# Designing a minibinder against a DUF4332 protein

The target is a DUF4332 domain-containing protein from Cyanobacteriota.

Target sequence: MASCNWAIADLPGLSEEHQKLLNANDIRTTHQLLLATQSPKAKHDLAAKLQIHPQYVSKWIALADLARLKSVGVEYCGLILHCGIASVPQLAQTPFNRLHQSIVKLHVANMRRRDLAPSVGIVKQWVAEAKNLA

Starting binder: SEEEERKMYFNMIEYYKDYKDKEIYEELKKEFKDPEKSEEFIENKLEIYDENPEWKLVFKDKDDLKEFLKKFIKYFLEFLEEEKKNQ

Folding the sequences together gives this model.
């Protein structure tokens, strides 16, 4: 099964300005972003071309890579990234119980009682899909 | 280590700031500067600990949860000070 490809506008955590910069440079999808940044040099060159700090590009690459997983998508790529996991190979190596505990910690601090953390079963599915795609 | 702990909390705080919970981030920013509201925040979470079975997977008891919340507030305030320095 092919990995998921999203419009850049669907990724979380990108400003409208950054979305416009990517689009203006013919990067309109997550697949195009990943193809354009396959090396550290390519990543740095893109950041220089857009006149932004390379950390932004690094975060976008991580989001785009994680979003390739059908069960993660654009809905959960930001959550997983902020649990300290920046790639599908890294997610594949992560014990699902440990990832779930990190997510619970993040949701406990959330003021809204109705926001539920993804279940351990869903997190297990993320890790399993990462192992298959890696 | 203390550096790894700081990074873990900062990652959680950045998630609020940058993604889904920006409004919550701005509200916590105001609340955590007030010690009385900080205590309210902690007590409200402790009150619902037993109602949230998932939390037992992470926090052994209410004391464990309380310690986590105190550290979260501590690192949140440190995060805000780091933001001021980088402006």
């Amino acid at each position: 099964m092919a990995s998921c490809n999203w419009a850049i506008a669907d990724l979380p955590g990108l400003s409208e300005e950054h979305q416009k910069l990517l689009n203006a440079n013919d990067i309109r999808t997550t697949h195009q972003l990943l193809l354009a940044t396959q090396s550290p040099k390519a990543k740095h060159d893109l950041a220089a071309k857009l006149q932004i700090h390379p950390q932004y590009v690094s975060k976008w690459i991580a989001l785009a890579d994680l979003a390739r997983l059908k069960s993660v998508g654009v809905e959960y790529c930001g959550l997983i990234l902020h649990c300290g996991i920046a790639s599908v190979p890294q997610l594949a190596q992560t014990p699902f119980n440990r990832l779930h505990q990190s997510i619970v910690k993040l949701h406990v601090a959330n003021m809204r009682r109705r926001d539920l953390a993804p279940s351990v079963g869903i997190v297990k599915q993320w890790v399993a899909e990462a192992k298959n795609l890696a | 280590s203390e550096e790894e702990e700081r990074k873990m909390y900062f990652n959680m705080i950045e998630y609020y700031k940058d993604y889904k919970d920006k409004e919550i981030y701005e509200e916590l920013k105001k609340e955590f500067k007030d010690p009385e509201k900080s205590e309210e925040f902690i007590e409200n979470k402790l009150e619902i600990y037993d109602e949230n079975p998932e939390w037992k997977l992470v926090f052994k008891d209410k004391d464990d949860l309380k310690e986590f919340l105190k550290k979260f507030i501590k690192y949140f305030l440190e995060f805000l000070e780091e933001e001021k320095k980088n402006q």

Every structure and outcome here is computed, and none has been confirmed by experiment.

## Round 1

What happens with V to F at position 58, in the binder's fourth helix?

Result: The mutation is predicted to be very harmful and is dropped. Valine rests against target Q101, V104 and K105, whereas the phenylalanine variant cannot be placed reliably. The ring may be too bulky for this spot.

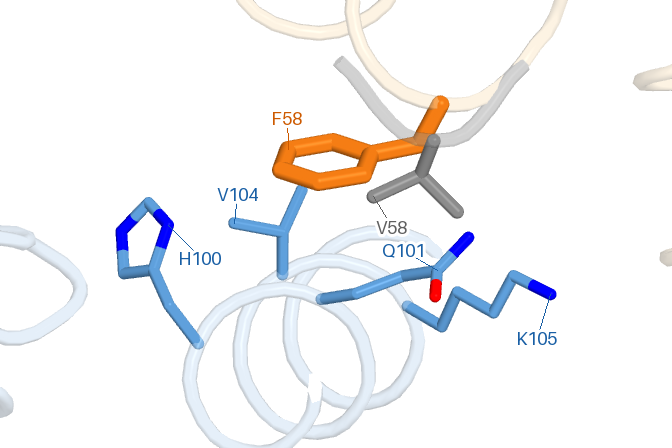
V to F at position 58, with the old side chain gray, the new one orange, and target H100, Q101, V104 and K105 blue. The close-ups each come from a single predicted structure, whose polar contacts are dashed; a bond that most other predictions lack is treated as absent in the text.

## Round 2

How does N to D at position 11, in the first helix, fare?

Result: It is predicted to be harmless, without benefit, so asparagine stays. Asparagine grazes target H82 and G84. Aspartate sits more firmly against H82, which apparently counts for little.

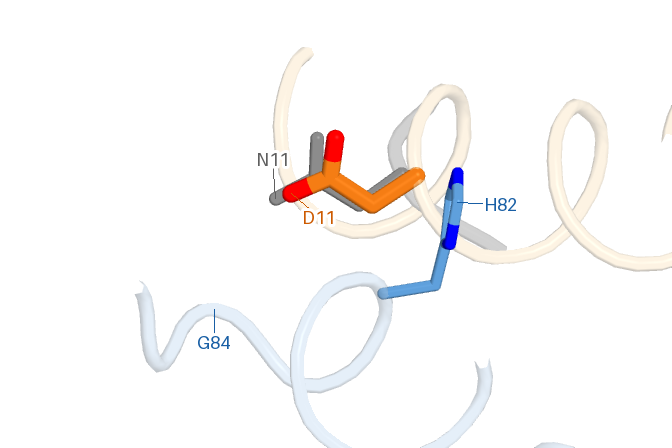
N to D at position 11, beside target H82 and G84.

## Round 3

What about K to L at position 45, in the third helix?

Result: The modelled interaction hardly changes, and lysine remains. Its hydrogen bonds to the target backbone at V108 and N110 give way to glancing contacts with V108 and R112. Binder Y16 also loses its bond to target N110, and binder F72 leaves target A109. The contacts do not explain why these losses cost so little.

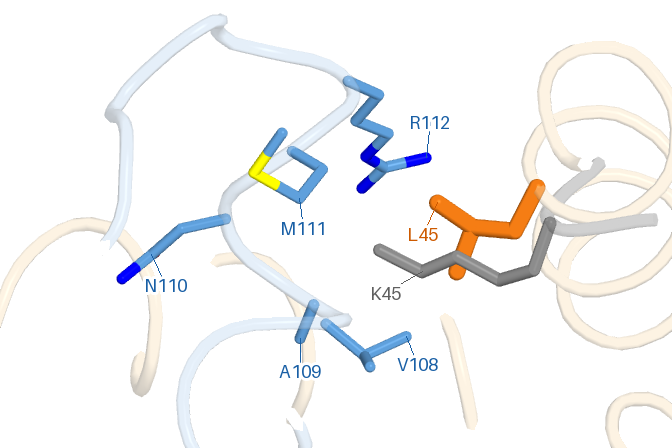
K to L at position 45, with target V108 through R112.

## Round 4

What follows from E to I at position 31, in the second helix?

Result: The mutation is predicted to strengthen binding and enters the working design. Glutamate only brushes target M111, while isoleucine packs against it, plausibly a better match for that nonpolar side chain. A new salt bridge between binder D21 and target R112 may contribute.

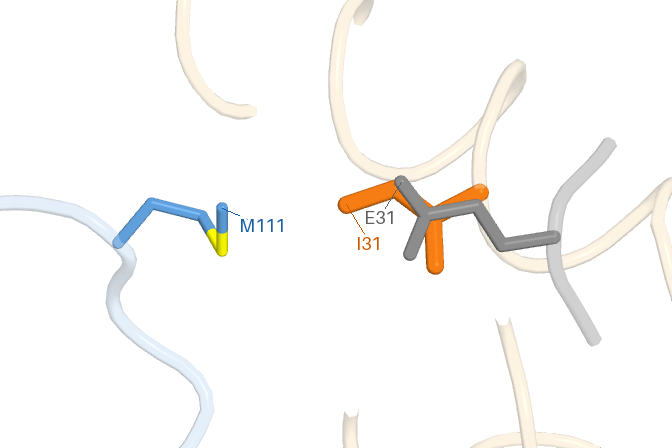
E to I at position 31, next to target M111.

## Round 5

What would you expect of E to W at position 54, in the fourth helix?

Result: It is disfavored by the calculation and set aside. Tryptophan keeps glutamate's contacts with target H100 and V104 and adds V120. Touching more residues is no guarantee of improvement; perhaps this site prefers a smaller, polar group.

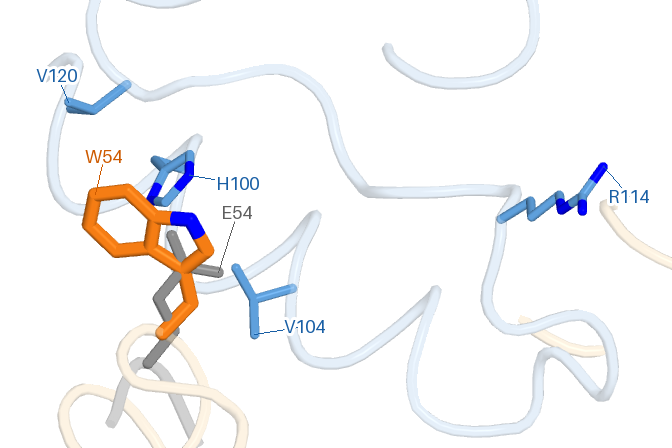
E to W at position 54, among target H100, V104, R114 and V120.

## Round 6

How does N to S at position 11 compare with the working design?

Result: The modelled interaction gets stronger, and serine is kept. Asparagine simply lies against target H82, but serine hydrogen-bonds to both its side chain and its backbone, and also engages it through the binder's own backbone. The short hydroxyl side chain seems to fit a geometry that asparagine and aspartate miss.

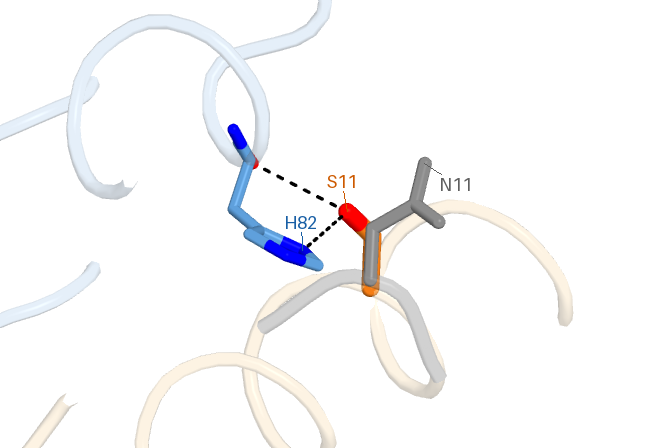
N to S at position 11, beside target H82.

## Round 7

What does E to F at position 27, in the second helix, do?

Result: This variant is expected to be a weaker binder, so glutamate stays. Either residue touches target M111, but with phenylalanine present, binder L28 and I31 lose their hold on it. The ring probably displaces useful neighbors.

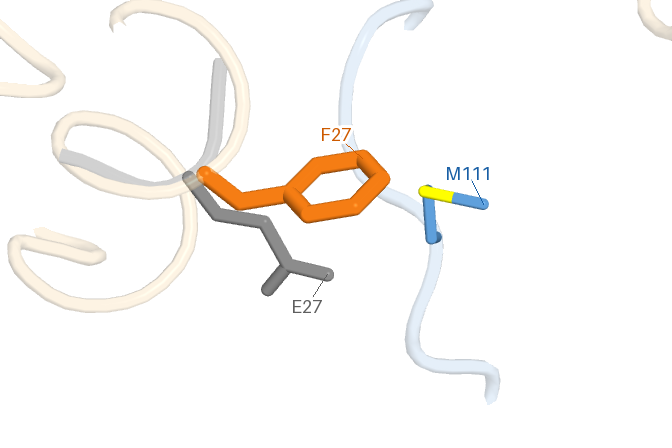
E to F at position 27, near target M111.

## Round 8

Where does F to K at position 68, in the fifth helix, lead?

Result: It is predicted to weaken binding sharply and is discarded. Phenylalanine lies against target K105 and V108, while lysine finds no lasting partner, although binder M8 now reaches K105. Lost packing and repulsion between the two lysines are likely causes.

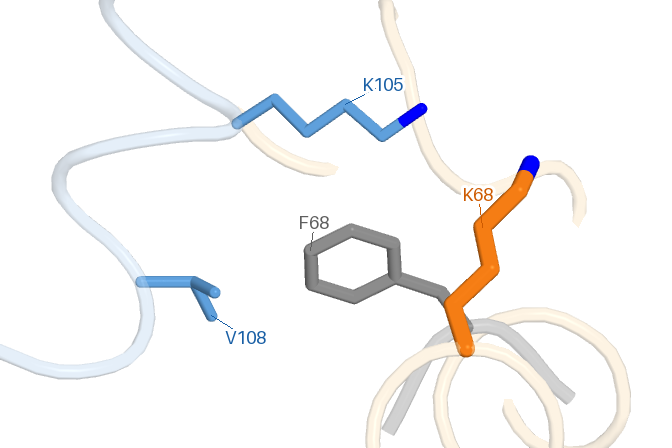
F to K at position 68, with target K105 and V108.

## Round 9

And V to W at position 58?

Result: The calculation strongly disfavors it, and valine remains. Tryptophan retains target Q101 and V104, reaches N97 and hydrogen-bonds to H100, but gives up K105. Binder D21 also ends up near the like-charged target D115. Together with phenylalanine, this suggests that a large ring here disturbs how the binder sits.

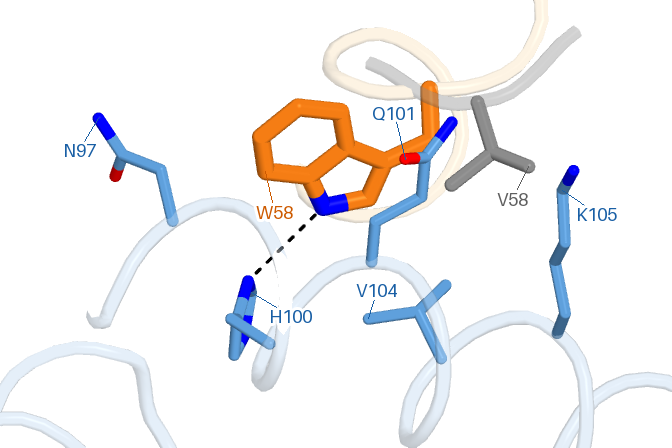
V to W at position 58, among target N97, H100, Q101, V104 and K105.

## Round 10

What comes of F to E at position 68?

Result: The mutation is predicted to be helpful and joins the working design. Glutamate stays against target K105 and lets go of V108. Charge complementarity would explain the contrast with lysine, though no salt bridge appears in this model. Elsewhere, binder M12 gains target S102 and K105, and binder E54 gains A117, while binder F41 and V58 lose A109 and K105, respectively.

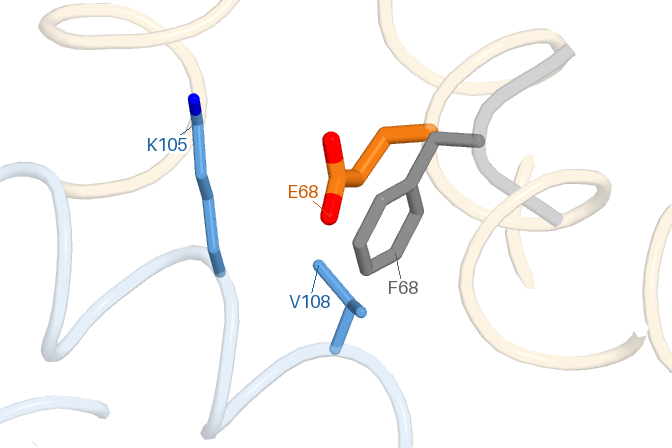
F to E at position 68, with target K105 and V108.

## Round 11

How does E to Q at position 51, in the third helix, turn out?

Result: The modelled interaction gets weaker, so glutamate is retained. It forms a salt bridge with target R113, whereas glutamine makes no consistent contact. Since the two are similar in size, charge is the likely difference.

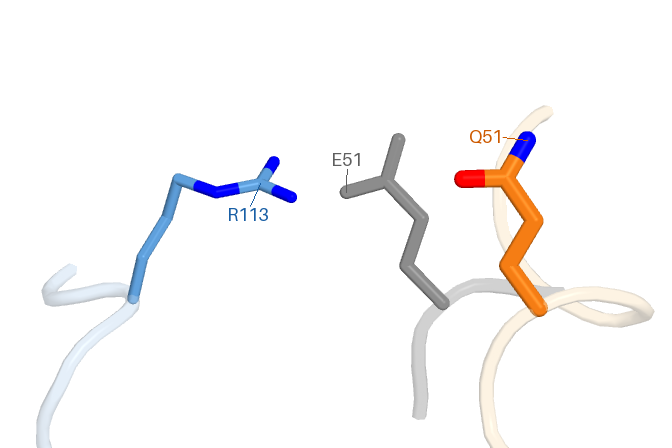
E to Q at position 51, near target R113.

## Round 12

What is the effect of M to T at position 12, in the first helix?

Result: The variant is expected to be a much weaker binder and is dropped. Methionine spans target S102, K105 and L106, but threonine reaches only L106, probably because it is too short. Renewed contact between binder F41 and target A109 does not compensate.

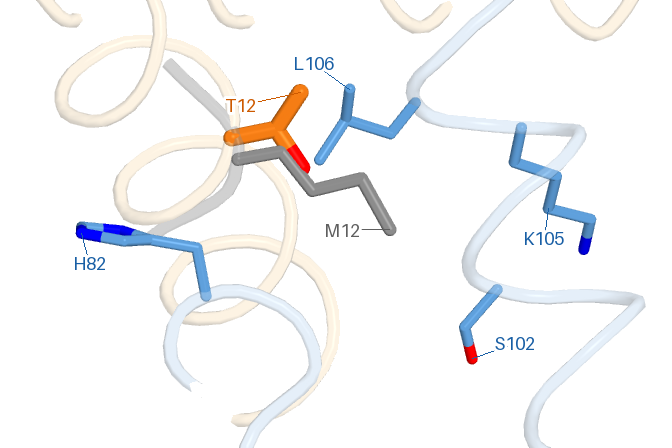
M to T at position 12, with target H82, S102, K105 and L106.

## Round 13

What about E to I at position 51?

Result: It is predicted to be very harmful, leaving the working design unchanged. Like glutamine, isoleucine forfeits the salt bridge to target R113 and finds no replacement. Binder M12, E54 and W55 also lose contacts, including the W55 hydrogen bond to target H107, while binder F41 and V58 regain some. This wider rearrangement may explain the greater cost.

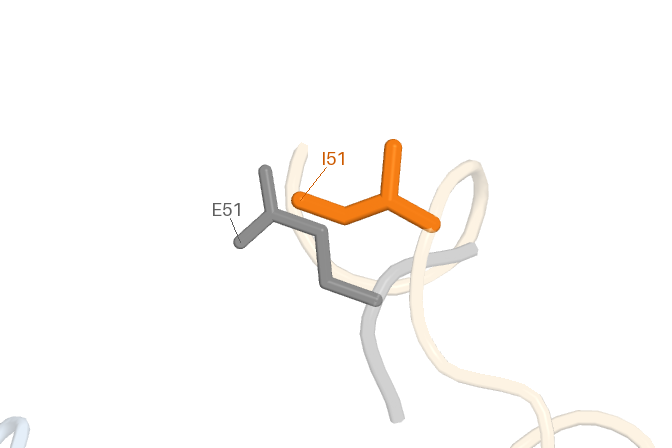
E to I at position 51, with the old binder laid onto the new pose and no target residue close enough to draw.

## Round 14

How would you rate E to F at position 54?

Result: The modelled interaction gets far weaker, and glutamate stays. In the working design it hydrogen-bonds to target H100 and the backbone of V120. Phenylalanine touches H100, V104 and S119 but makes neither bond, and binder W55 loses its links to target V104 and H107. As with tryptophan, an aromatic ring appears a poor substitute for the carboxylate.

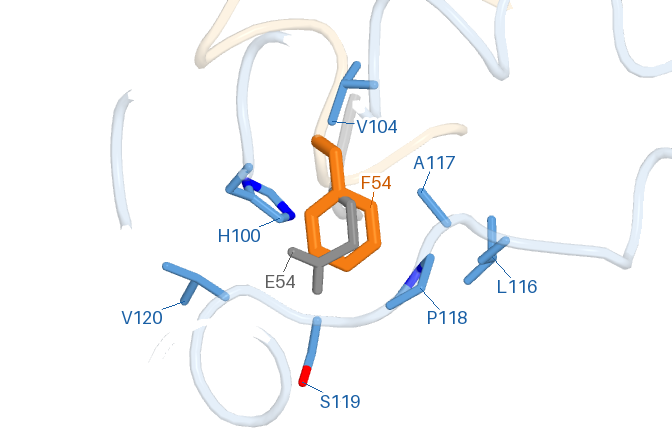
E to F at position 54, among target H100, V104 and L116 through V120.

## Round 15

What happens with L to Y at position 57, in the fourth helix?

Result: It is heavily disfavored by the calculation and is not kept. Leucine nestles against target H100 and V120, while tyrosine merely skims Q101, suggesting a poor fit. Binder E54 and M12 lose packing too, and a new salt bridge from binder E68 to target K105 does not rescue the variant.

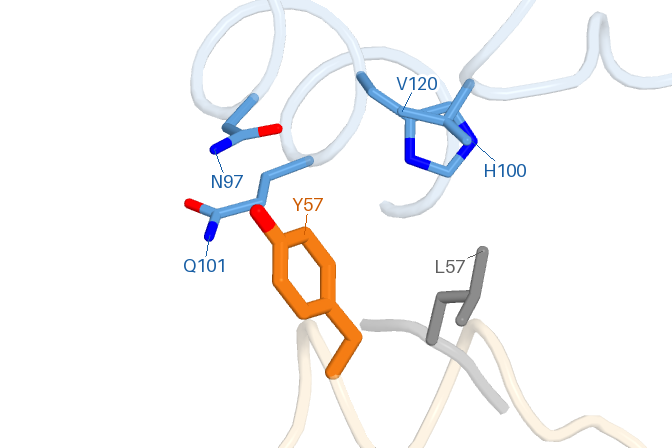
L to Y at position 57, with target N97, H100, Q101 and V120.

## Round 16

What does F to Y at position 72, in the fifth helix, bring?

Result: The mutation is predicted to be neutral, so phenylalanine remains. Both rings touch target A109, and tyrosine adds a hydrogen bond to N110. The binder's first helix gains contacts with target L79 and L106 but loses others with H82, S102 and K105. These changes may cancel out.

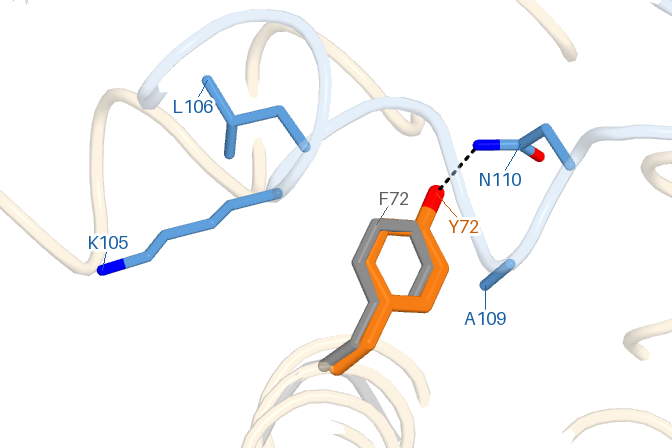
F to Y at position 72, near target K105, L106, A109 and N110.

## What this target wants

The best design carries E to I at position 31, N to S at position 11 and F to E at position 68. It is expected to be a much stronger binder than the start, and its interface is predicted with confidence.

Final binder: SEEEERKMYFSMIEYYKDYKDKEIYEELKKIFKDPEKSEEFIENKLEIYDENPEWKLVFKDKDDLKEELKKFIKYFLEFLEEEKKNQ

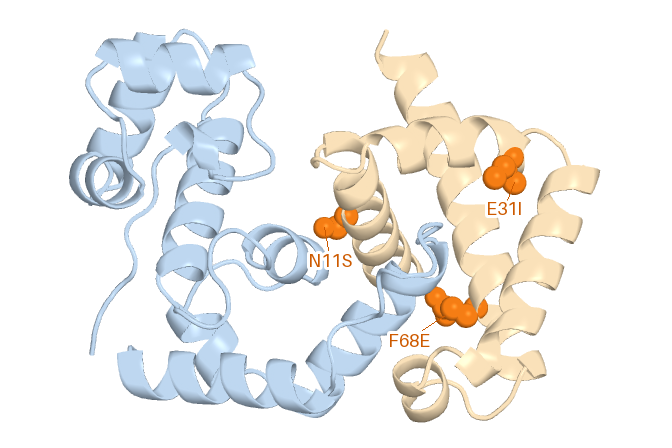
The whole final complex, with the target pale blue, the binder pale orange and the side chains that differ from the start as orange spheres.

The predictions favor a broad nonpolar contact along target V104 to M111. On the binder, this means a long M12 against target L106, a compact V58 against V104, and aliphatic I24, L28 and I31 around M111. Binder Y16, W55, F59 and F72 add aromatic packing, while Y15 and Y19 cover the area near target H82, though of these only F72 was varied. Binder L57 supplies aliphatic contact with target H100 and V120.

Around this core, the calculations prefer matched polar partners: serine at position 11 for target H82, and glutamates at position 51 for R113, at 54 for H100 and the V120 backbone, and at 68 beside K105. They disfavor aromatic replacements at binder positions 27, 54, 57 and 58, shortening position 12 to threonine, removing the charge at 51, and placing a positive charge at 68.